# Varying a nanobody against an Acinetobacter nuclease-domain protein

The starting design was a 122-residue nanobody (VHH) directed at an Acinetobacter protein annotated as containing a Phage-Barnase-EndoU-ColicinE5/D-RelE like nuclease 3 domain.

Target sequence, possibly one domain of the protein: MTTINNSENLIEKVGGIDRAIALEAMLQKHAVPEGWKISIINGMWHRSSVGFTHSDLRTAISEHDEFKVGDLVVHPKFDNKKIYEIIKIKGDLFTVFYDRNSHSFRSDLRHATPSEIKAGHRLEAERHG

Starting nanobody: EVQLVESGGGLVQPGGSLTLSCAASGFRSNLGTMAWYRQAPGKKRELVAGIRLSGSTTYMDSVKGRFTISRDNAKNSVYLQMNSLRAEDTAVYYCARIYGYHGAYSSSNLSWGQGTLVTVSS

Here is the predicted structure of the unmutated complex.
């Protein structure tokens, strides 16, 4: 069973961080009431009886940009698809663990998505036409 | 998709011990954050113990000192050693994988198996 009801899943559900930011800006630009629940259907947002709010989306975007000890991360620019756990943060220098401790810089990392964690490795993004 | 199969449940007297096992299949990568949950009749599911990829653990207060979670990453397996069992430990125990990148045990972004019954009765 897989349930999507937290910030990490929301970012993935809307199509990634860039799309989440664009959607948040759209909701703000059109003054969509903060308490409305939103669903995405065919790439278009709609008010619905279920879904997420504008506030949920802002929280998810904020949390996506912060790393914490215990988080799962990947190296998007490396030829390495392993998922690592952050075990220590000292400024921009992170200690990460896959089968032993190693080091990465903050700029090398992004959070693993729920789909990547389910798969057990980093997934490549497809371009959309 | 990863399949989780719990085993090791059974009937045991108060003060007894059991070892629960959780075997994962369906892929060759690490399992990330794993946990044991339990659900007693008429009660909500609750976290019993969790273990991160690095081996860092957490336990609910009522089982600290009695239960031990462990993992064997080479075998894609997680274990729960339960000692000094009490009647209130009677429940179905579920092994779970946590899919959230924060590894939050309170998240509902997880999957679990069909469970193994533990009955503690004199």

Every structure and outcome here was computed, and none was measured. Numbering runs sequentially along each chain rather than following an antibody scheme.

All three binder loops met the target. In CDR1, F27 and S29 lay against target G120, and N30 against target Y98. In CDR2, R52, L53 and S54 gathered around target strand residues G70, E85 and F97. In CDR3, R97 and Y99 met the target helix carrying I117 and K118, while Y101, H102 and N109 reached target E8, N9, D71 and L72 between them.

Each mutant was compared with the parent sequence, meaning the best design up to that point.

## 1. G100R

Next to the parent sequence, the G100R mutant was predicted to bind worse. G100 in CDR3 had only grazed target E8 and I117, and with arginine there the binder could not be placed reliably. The loop may have needed glycine's small size or backbone freedom. G100 stayed.

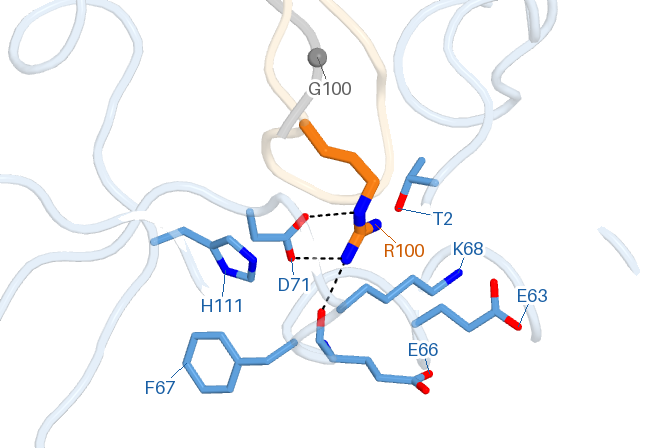
G100R, with the old residue in gray, the new side chain in orange and target residues including E63, E66, K68 and D71 in blue. The close-ups each come from a single predicted structure, whose polar contacts are dashed; only those that persist from model to model count as bonds in the text.

## 2. N30I

Once N30I was introduced, the binder was predicted to hold the target more tightly. Asparagine at this CDR1 position had rested on target Y98 alone, whereas isoleucine also reached I83 and G120, plausibly suiting this partly nonpolar patch of loops.

Nearby, binder F27 shifted from target G120 to A119, binder S29 lost its hydrogen bond to the G120 backbone, and binder R97 settled against target K118. N30I was carried forward.

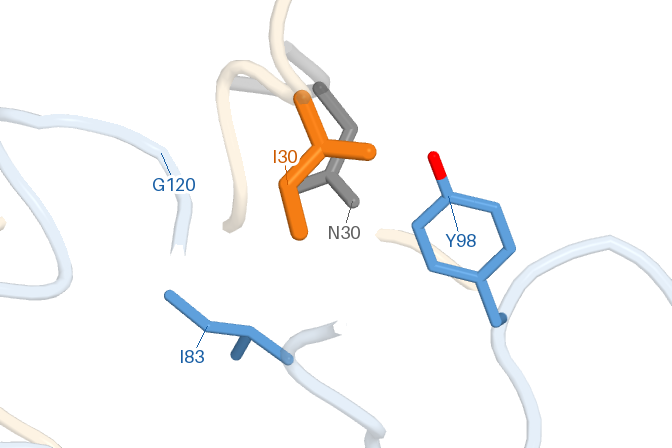
N30I with target I83, Y98 and G120.

## 3. L53I and N109Y

Together, L53I and N109Y greatly reduced predicted affinity. L53 in CDR2 had touched target F97 and hydrogen-bonded through its backbone to E85. N109 in CDR3 had hydrogen-bonded to target N9 and leaned on P114. No dependable complex emerged, and this pair alone could not show which mutation was responsible. Neither was kept.

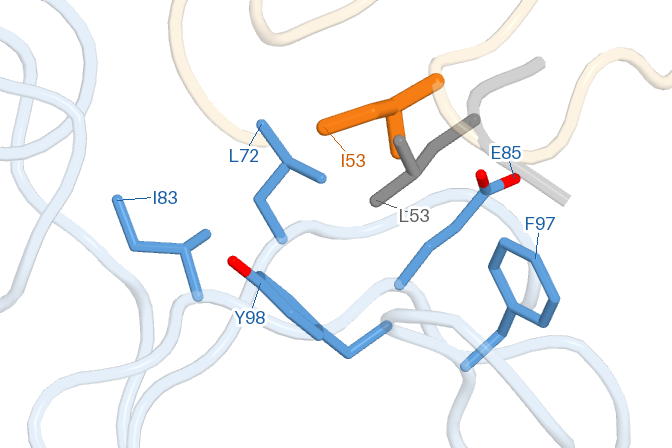
L53I with target L72, I83, E85, F97 and Y98.

## 4. N109Y

With N109Y alone, the complex was expected to form far less readily. The model gave no trustworthy placement, perhaps because an aromatic ring could not fit where asparagine had met target N9 and P114. This mutation was enough to account for the previous loss, leaving the effect of L53I unknown. The parent sequence stood.

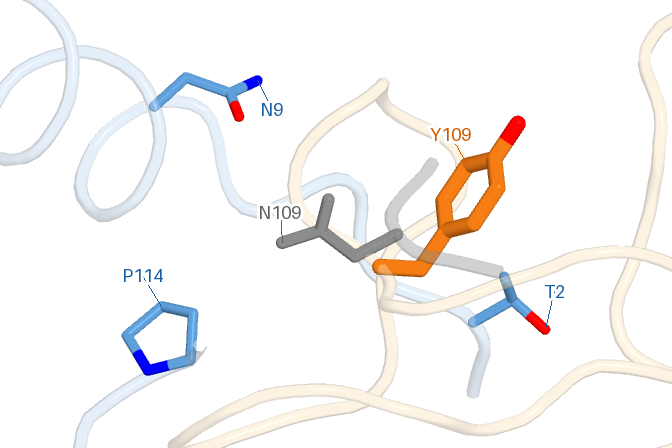
N109Y with target T2, N9 and P114.

## 5. S54V

Compared with the parent sequence, the S54V mutant bound far worse in the prediction. S54 in CDR2 had hydrogen-bonded to target E85 through both backbone and side chain while lying against F97. Valine has no hydroxyl to offer that carboxylate, a likely reason for the loss, although the mutant's geometry was uncertain. Serine was retained.

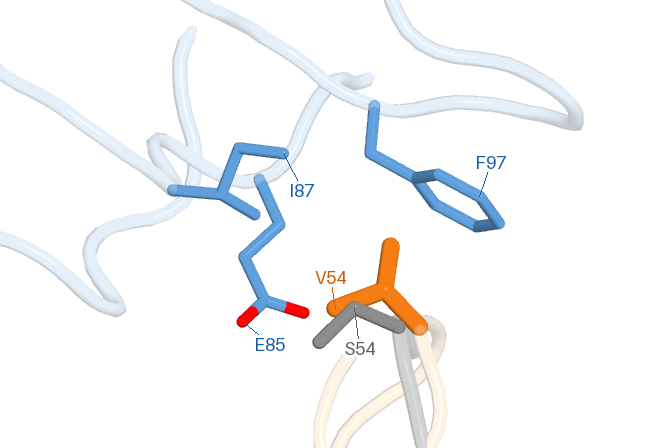
S54V laid onto the parent's pose, with target E85, I87 and F97.

## 6. H102R

With H102R in place, the modelled binder gripped the target more tightly. Histidine in CDR3 had touched and hydrogen-bonded to target D71. Arginine kept the position's backbone hydrogen bond to target E8, formed a salt bridge with D71 and reached the backbones of E63 and E66 with further hydrogen bonds.

It also lay against target K68, bringing like charges close. The long, positive side chain apparently gained enough in this otherwise acidic region to offset that. H102R joined N30I in the parent sequence.

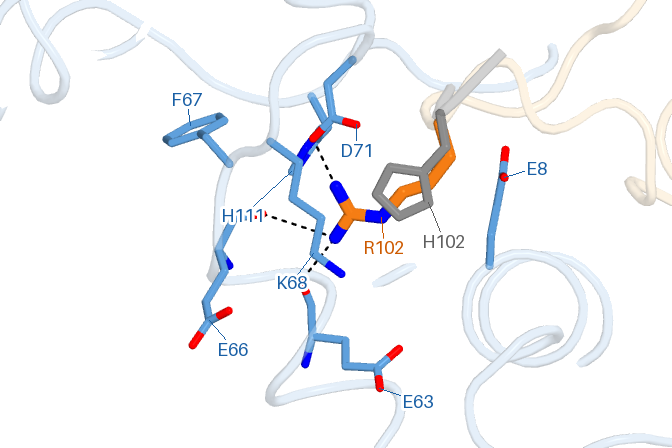
H102R with target residues including E8, E63, E66, K68 and D71.

## 7. A104N and S108D

The paired CDR3 mutations A104N and S108D enhanced predicted affinity. A104 had made no consistent contact, and asparagine only brushed target E8. At binder position 108, a hydrogen bond to target N9 gave way to a salt bridge with the helix residue K13. The salt bridge was the more conspicuous change, but this mutant could not apportion the credit. Both mutations were carried forward.

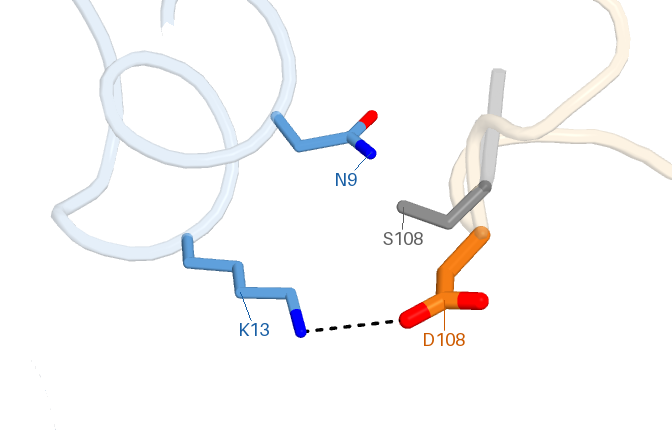
S108D with target N9 and K13.

## 8. S54R

When the binder underwent S54R, its complex was predicted to form much less readily. Arginine might in principle have paired with target E85, yet no credible arrangement replaced serine's hydrogen bonds. Taken with valine, this suggested that the site needed a small hydrogen-bond donor and that opposite charge was not enough. S54 remained.

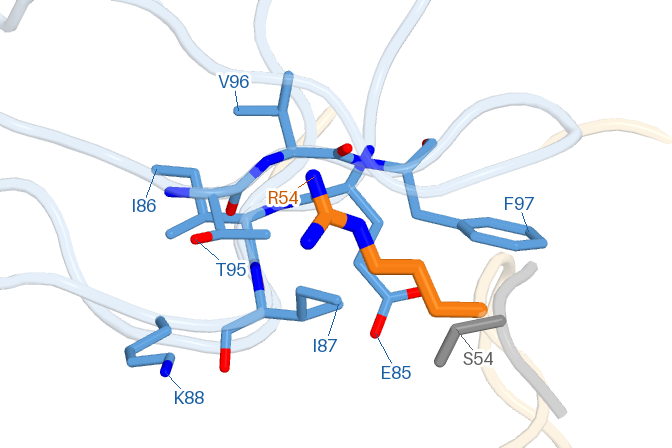
S54R laid onto the parent's pose, with target residues including E85, I87, K88 and F97.

## 9. N104Y

Against the parent sequence, the N104Y mutant was computed to bind far worse. Binder N104 had scarcely met target E8, so lost contacts did not explain the size of the drop. The mutant's placement was unreliable, and the large ring may have disturbed the shape of CDR3. It was set aside.

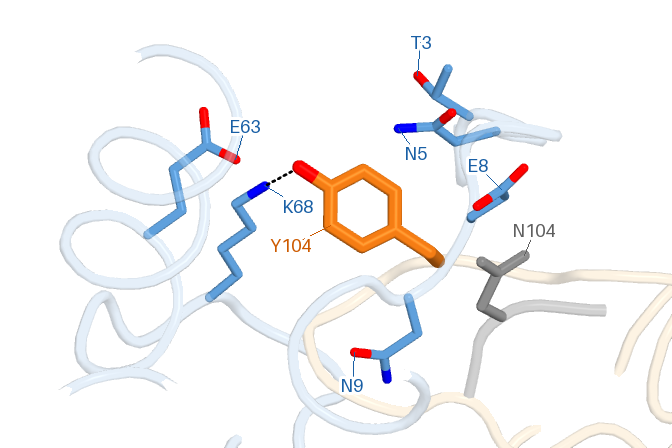
N104Y with target residues including N5, E8, N9 and E63.

## 10. I30Q

After I30Q, the binder was predicted to bind about as before. Glutamine preserved the contacts with target I83 and Y98, gave up G120 and added a hydrogen bond to the I83 backbone. Both isoleucine and glutamine reached I83 where asparagine had not, so that reach may have mattered more than strictly nonpolar character. I30 stayed in the parent sequence.

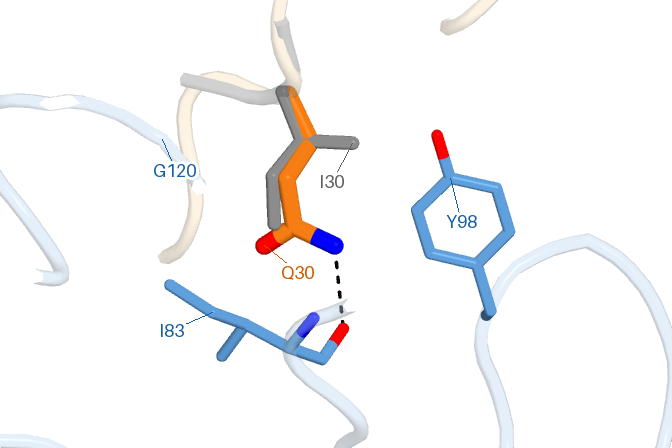
I30Q with target I83, Y98 and G120.

## 11. N109Y

In the updated parent sequence, N109Y again sharply reduced predicted affinity. Binder N109 now rested against target E12 and no longer hydrogen-bonded to N9, yet tyrosine still left the complex poorly defined. A loss in both settings pointed more toward a problem of size or shape than toward any particular bond. N109 was kept.

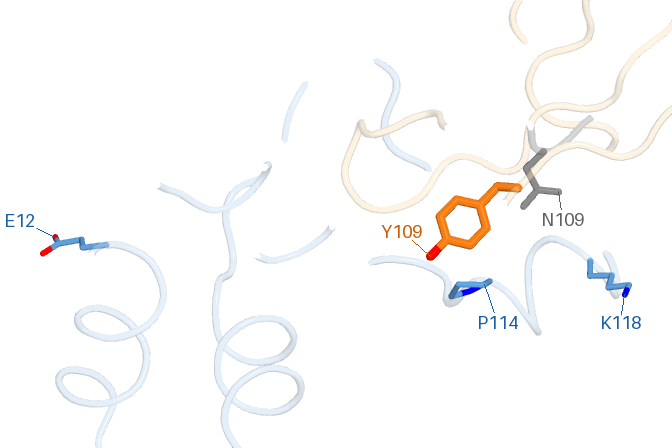
N109Y with target E12, P114 and K118.

## 12. R52H

With R52H, the complex was expected to assemble far less readily. R52 in CDR2 had hydrogen-bonded to the backbone of target G70 and stretched across G70 and E85. Histidine, shorter and mostly uncharged, probably could not span this acidic stretch of strand, though no reliable structure was obtained to confirm it. Arginine stayed.

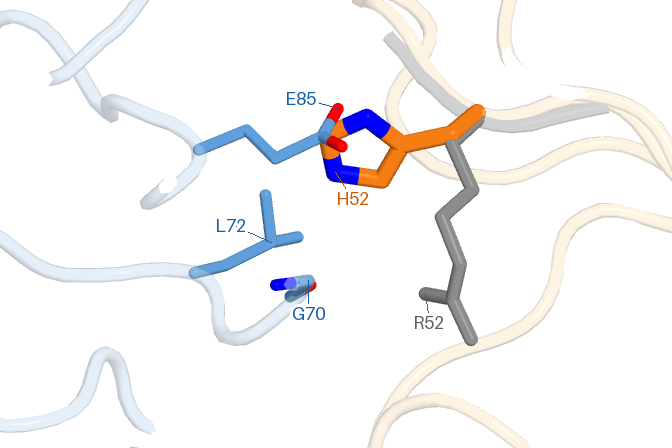
R52H laid onto the parent's pose, with target G70, L72 and E85.

## 13. Y101Q

Relative to the parent sequence, the Y101Q mutant was predicted to bind worse. The CDR3 tyrosine had nestled among target E8, H64, D71 and H111. Glutamine kept the backbone pairing with target L72 and formed hydrogen bonds to H64 and the A112 backbone, but lost tyrosine's packing and its backbone bond to E8.

Elsewhere, binder E1 gained a salt bridge with target K118, and binder R102 traded contact with target K68 for contact with E8 and a hydrogen bond to the E63 backbone. Binder F27 and Y99 came away from target A119 and P114, respectively. The new polar contacts seemingly could not replace a well-seated ring, and Y101 was retained.

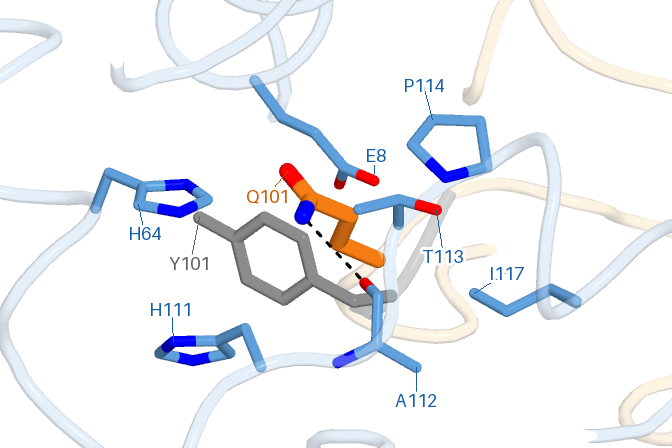
Y101Q with target residues including E8, H64, H111 and A112.

## 14. N104A

Once N104A restored the starting alanine, the binder was predicted to hold the target more loosely. Because binder D108 was still present, this isolated a contribution from N104 within the earlier pair. Losing a faint touch on target E8 hardly explained it, so asparagine may instead have supported the loop's conformation. N104 stayed.

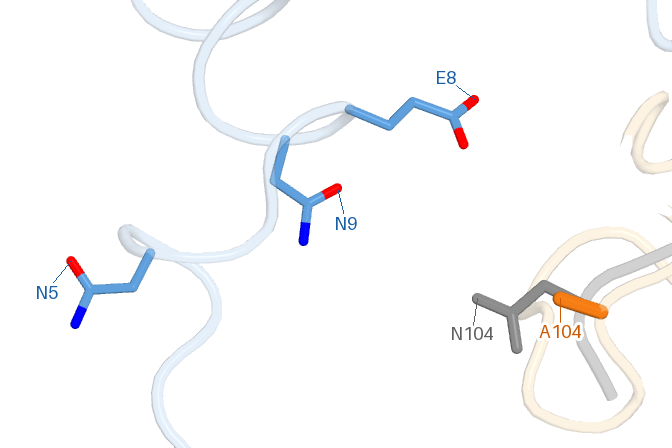
N104A with target N5, E8 and N9.

## 15. D108N

The D108N mutation was roughly neutral for predicted affinity. Removing the charge broke the salt bridge with target K13 and left only a glancing contact with N9. That bridge therefore seemed to add little, as can happen when water competes for charged groups. The parent sequence kept D108.

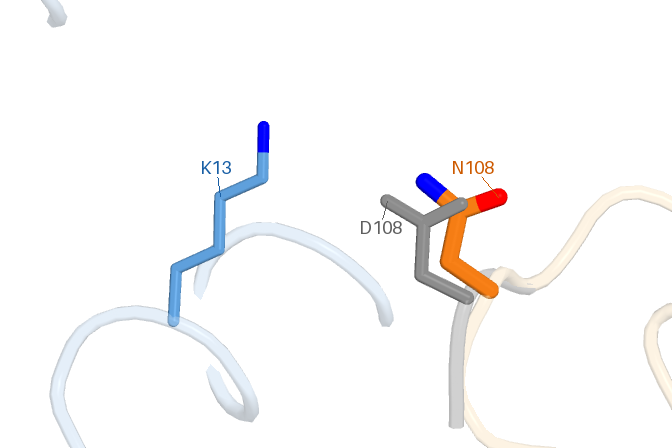
D108N with target K13.

## 16. N104L

When the binder took on N104L, the modelled complex formed far less readily. Asparagine's light contact with target E8 again offered little explanation, and the mutant had no convincing placement. Leucine is close to asparagine in size, so bulk alone seemed an unlikely cause. The results for alanine, tyrosine and leucine together suggested a need for a compact polar side chain, and N104 was kept.

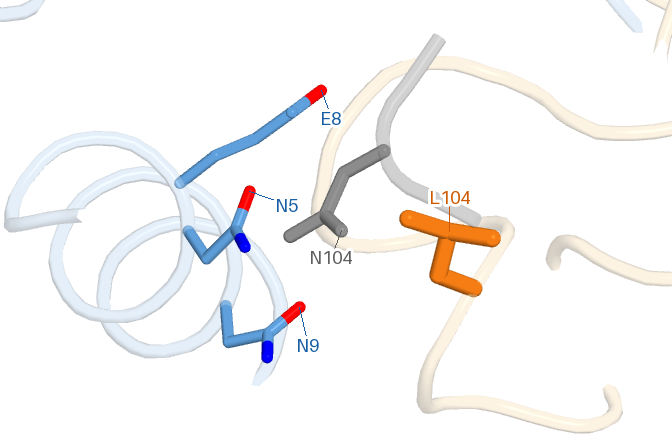
N104L laid onto the parent's pose, with target N5, E8 and N9.

## 17. S54F and Y101Q

Next to the parent sequence, the mutant carrying S54F and Y101Q was predicted to bind far worse. It removed both the hydroxyl that bonded to target E85 and the ring that sat against target H64 and H111, and its binding geometry was unresolved. Y101Q alone had cost less, suggesting that phenylalanine added to the loss, in line with the other replacements of S54. Neither mutation was kept.

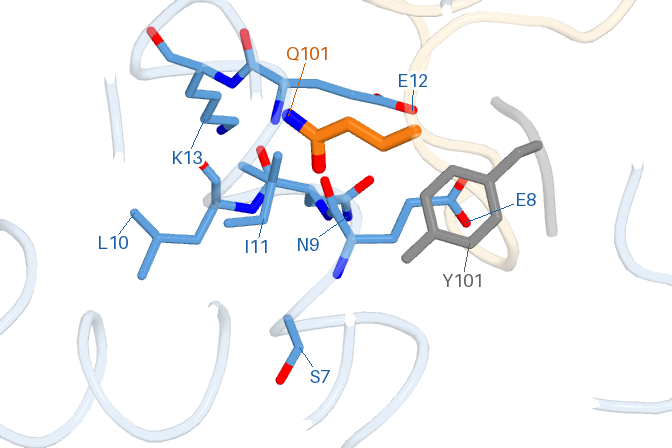
Y101Q in the double mutant laid onto the parent's pose, with target residues including E8, N9, E12 and K13.

## The resulting design

The best design carried N30I, H102R, A104N and S108D. It was predicted to bind far better than the start, with moderate confidence in the modelled interface.

Final sequence: EVQLVESGGGLVQPGGSLTLSCAASGFRSILGTMAWYRQAPGKKRELVAGIRLSGSTTYMDSVKGRFTISRDNAKNSVYLQMNSLRAEDTAVYYCARIYGYRGNYSSDNLSWGQGTLVTVSS

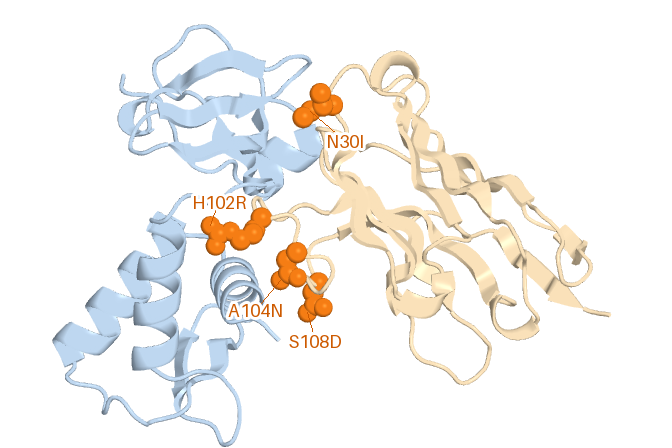
The whole final complex, with the target in pale blue, the binder in pale orange and side chains that differ from the start as orange spheres.

## What this target wants from a binder

In CDR2, the predictions favored a long, positive R52 against target G70 and E85, and a small, hydroxyl-bearing S54 bonded to E85. In CDR3, they favored an aromatic Y101 against target H64 and H111, followed by R102 reaching target D71 and the backbone near E66. In CDR1, position 30 did best with a side chain that reached target I83 as well as Y98, whether isoleucine or glutamine. Binder R97 and Y99 contacted the target helix around K118 but were never varied.

Visible contacts were an incomplete guide. The predictions favored asparagine at binder position 104 despite its minimal contact, while position 108 did about as well without its salt bridge. They argued against arginine in place of G100, histidine at 52, glutamine at 101, tyrosine at 109, larger side chains lacking the hydroxyl at 54, and nonpolar or aromatic residues at 104.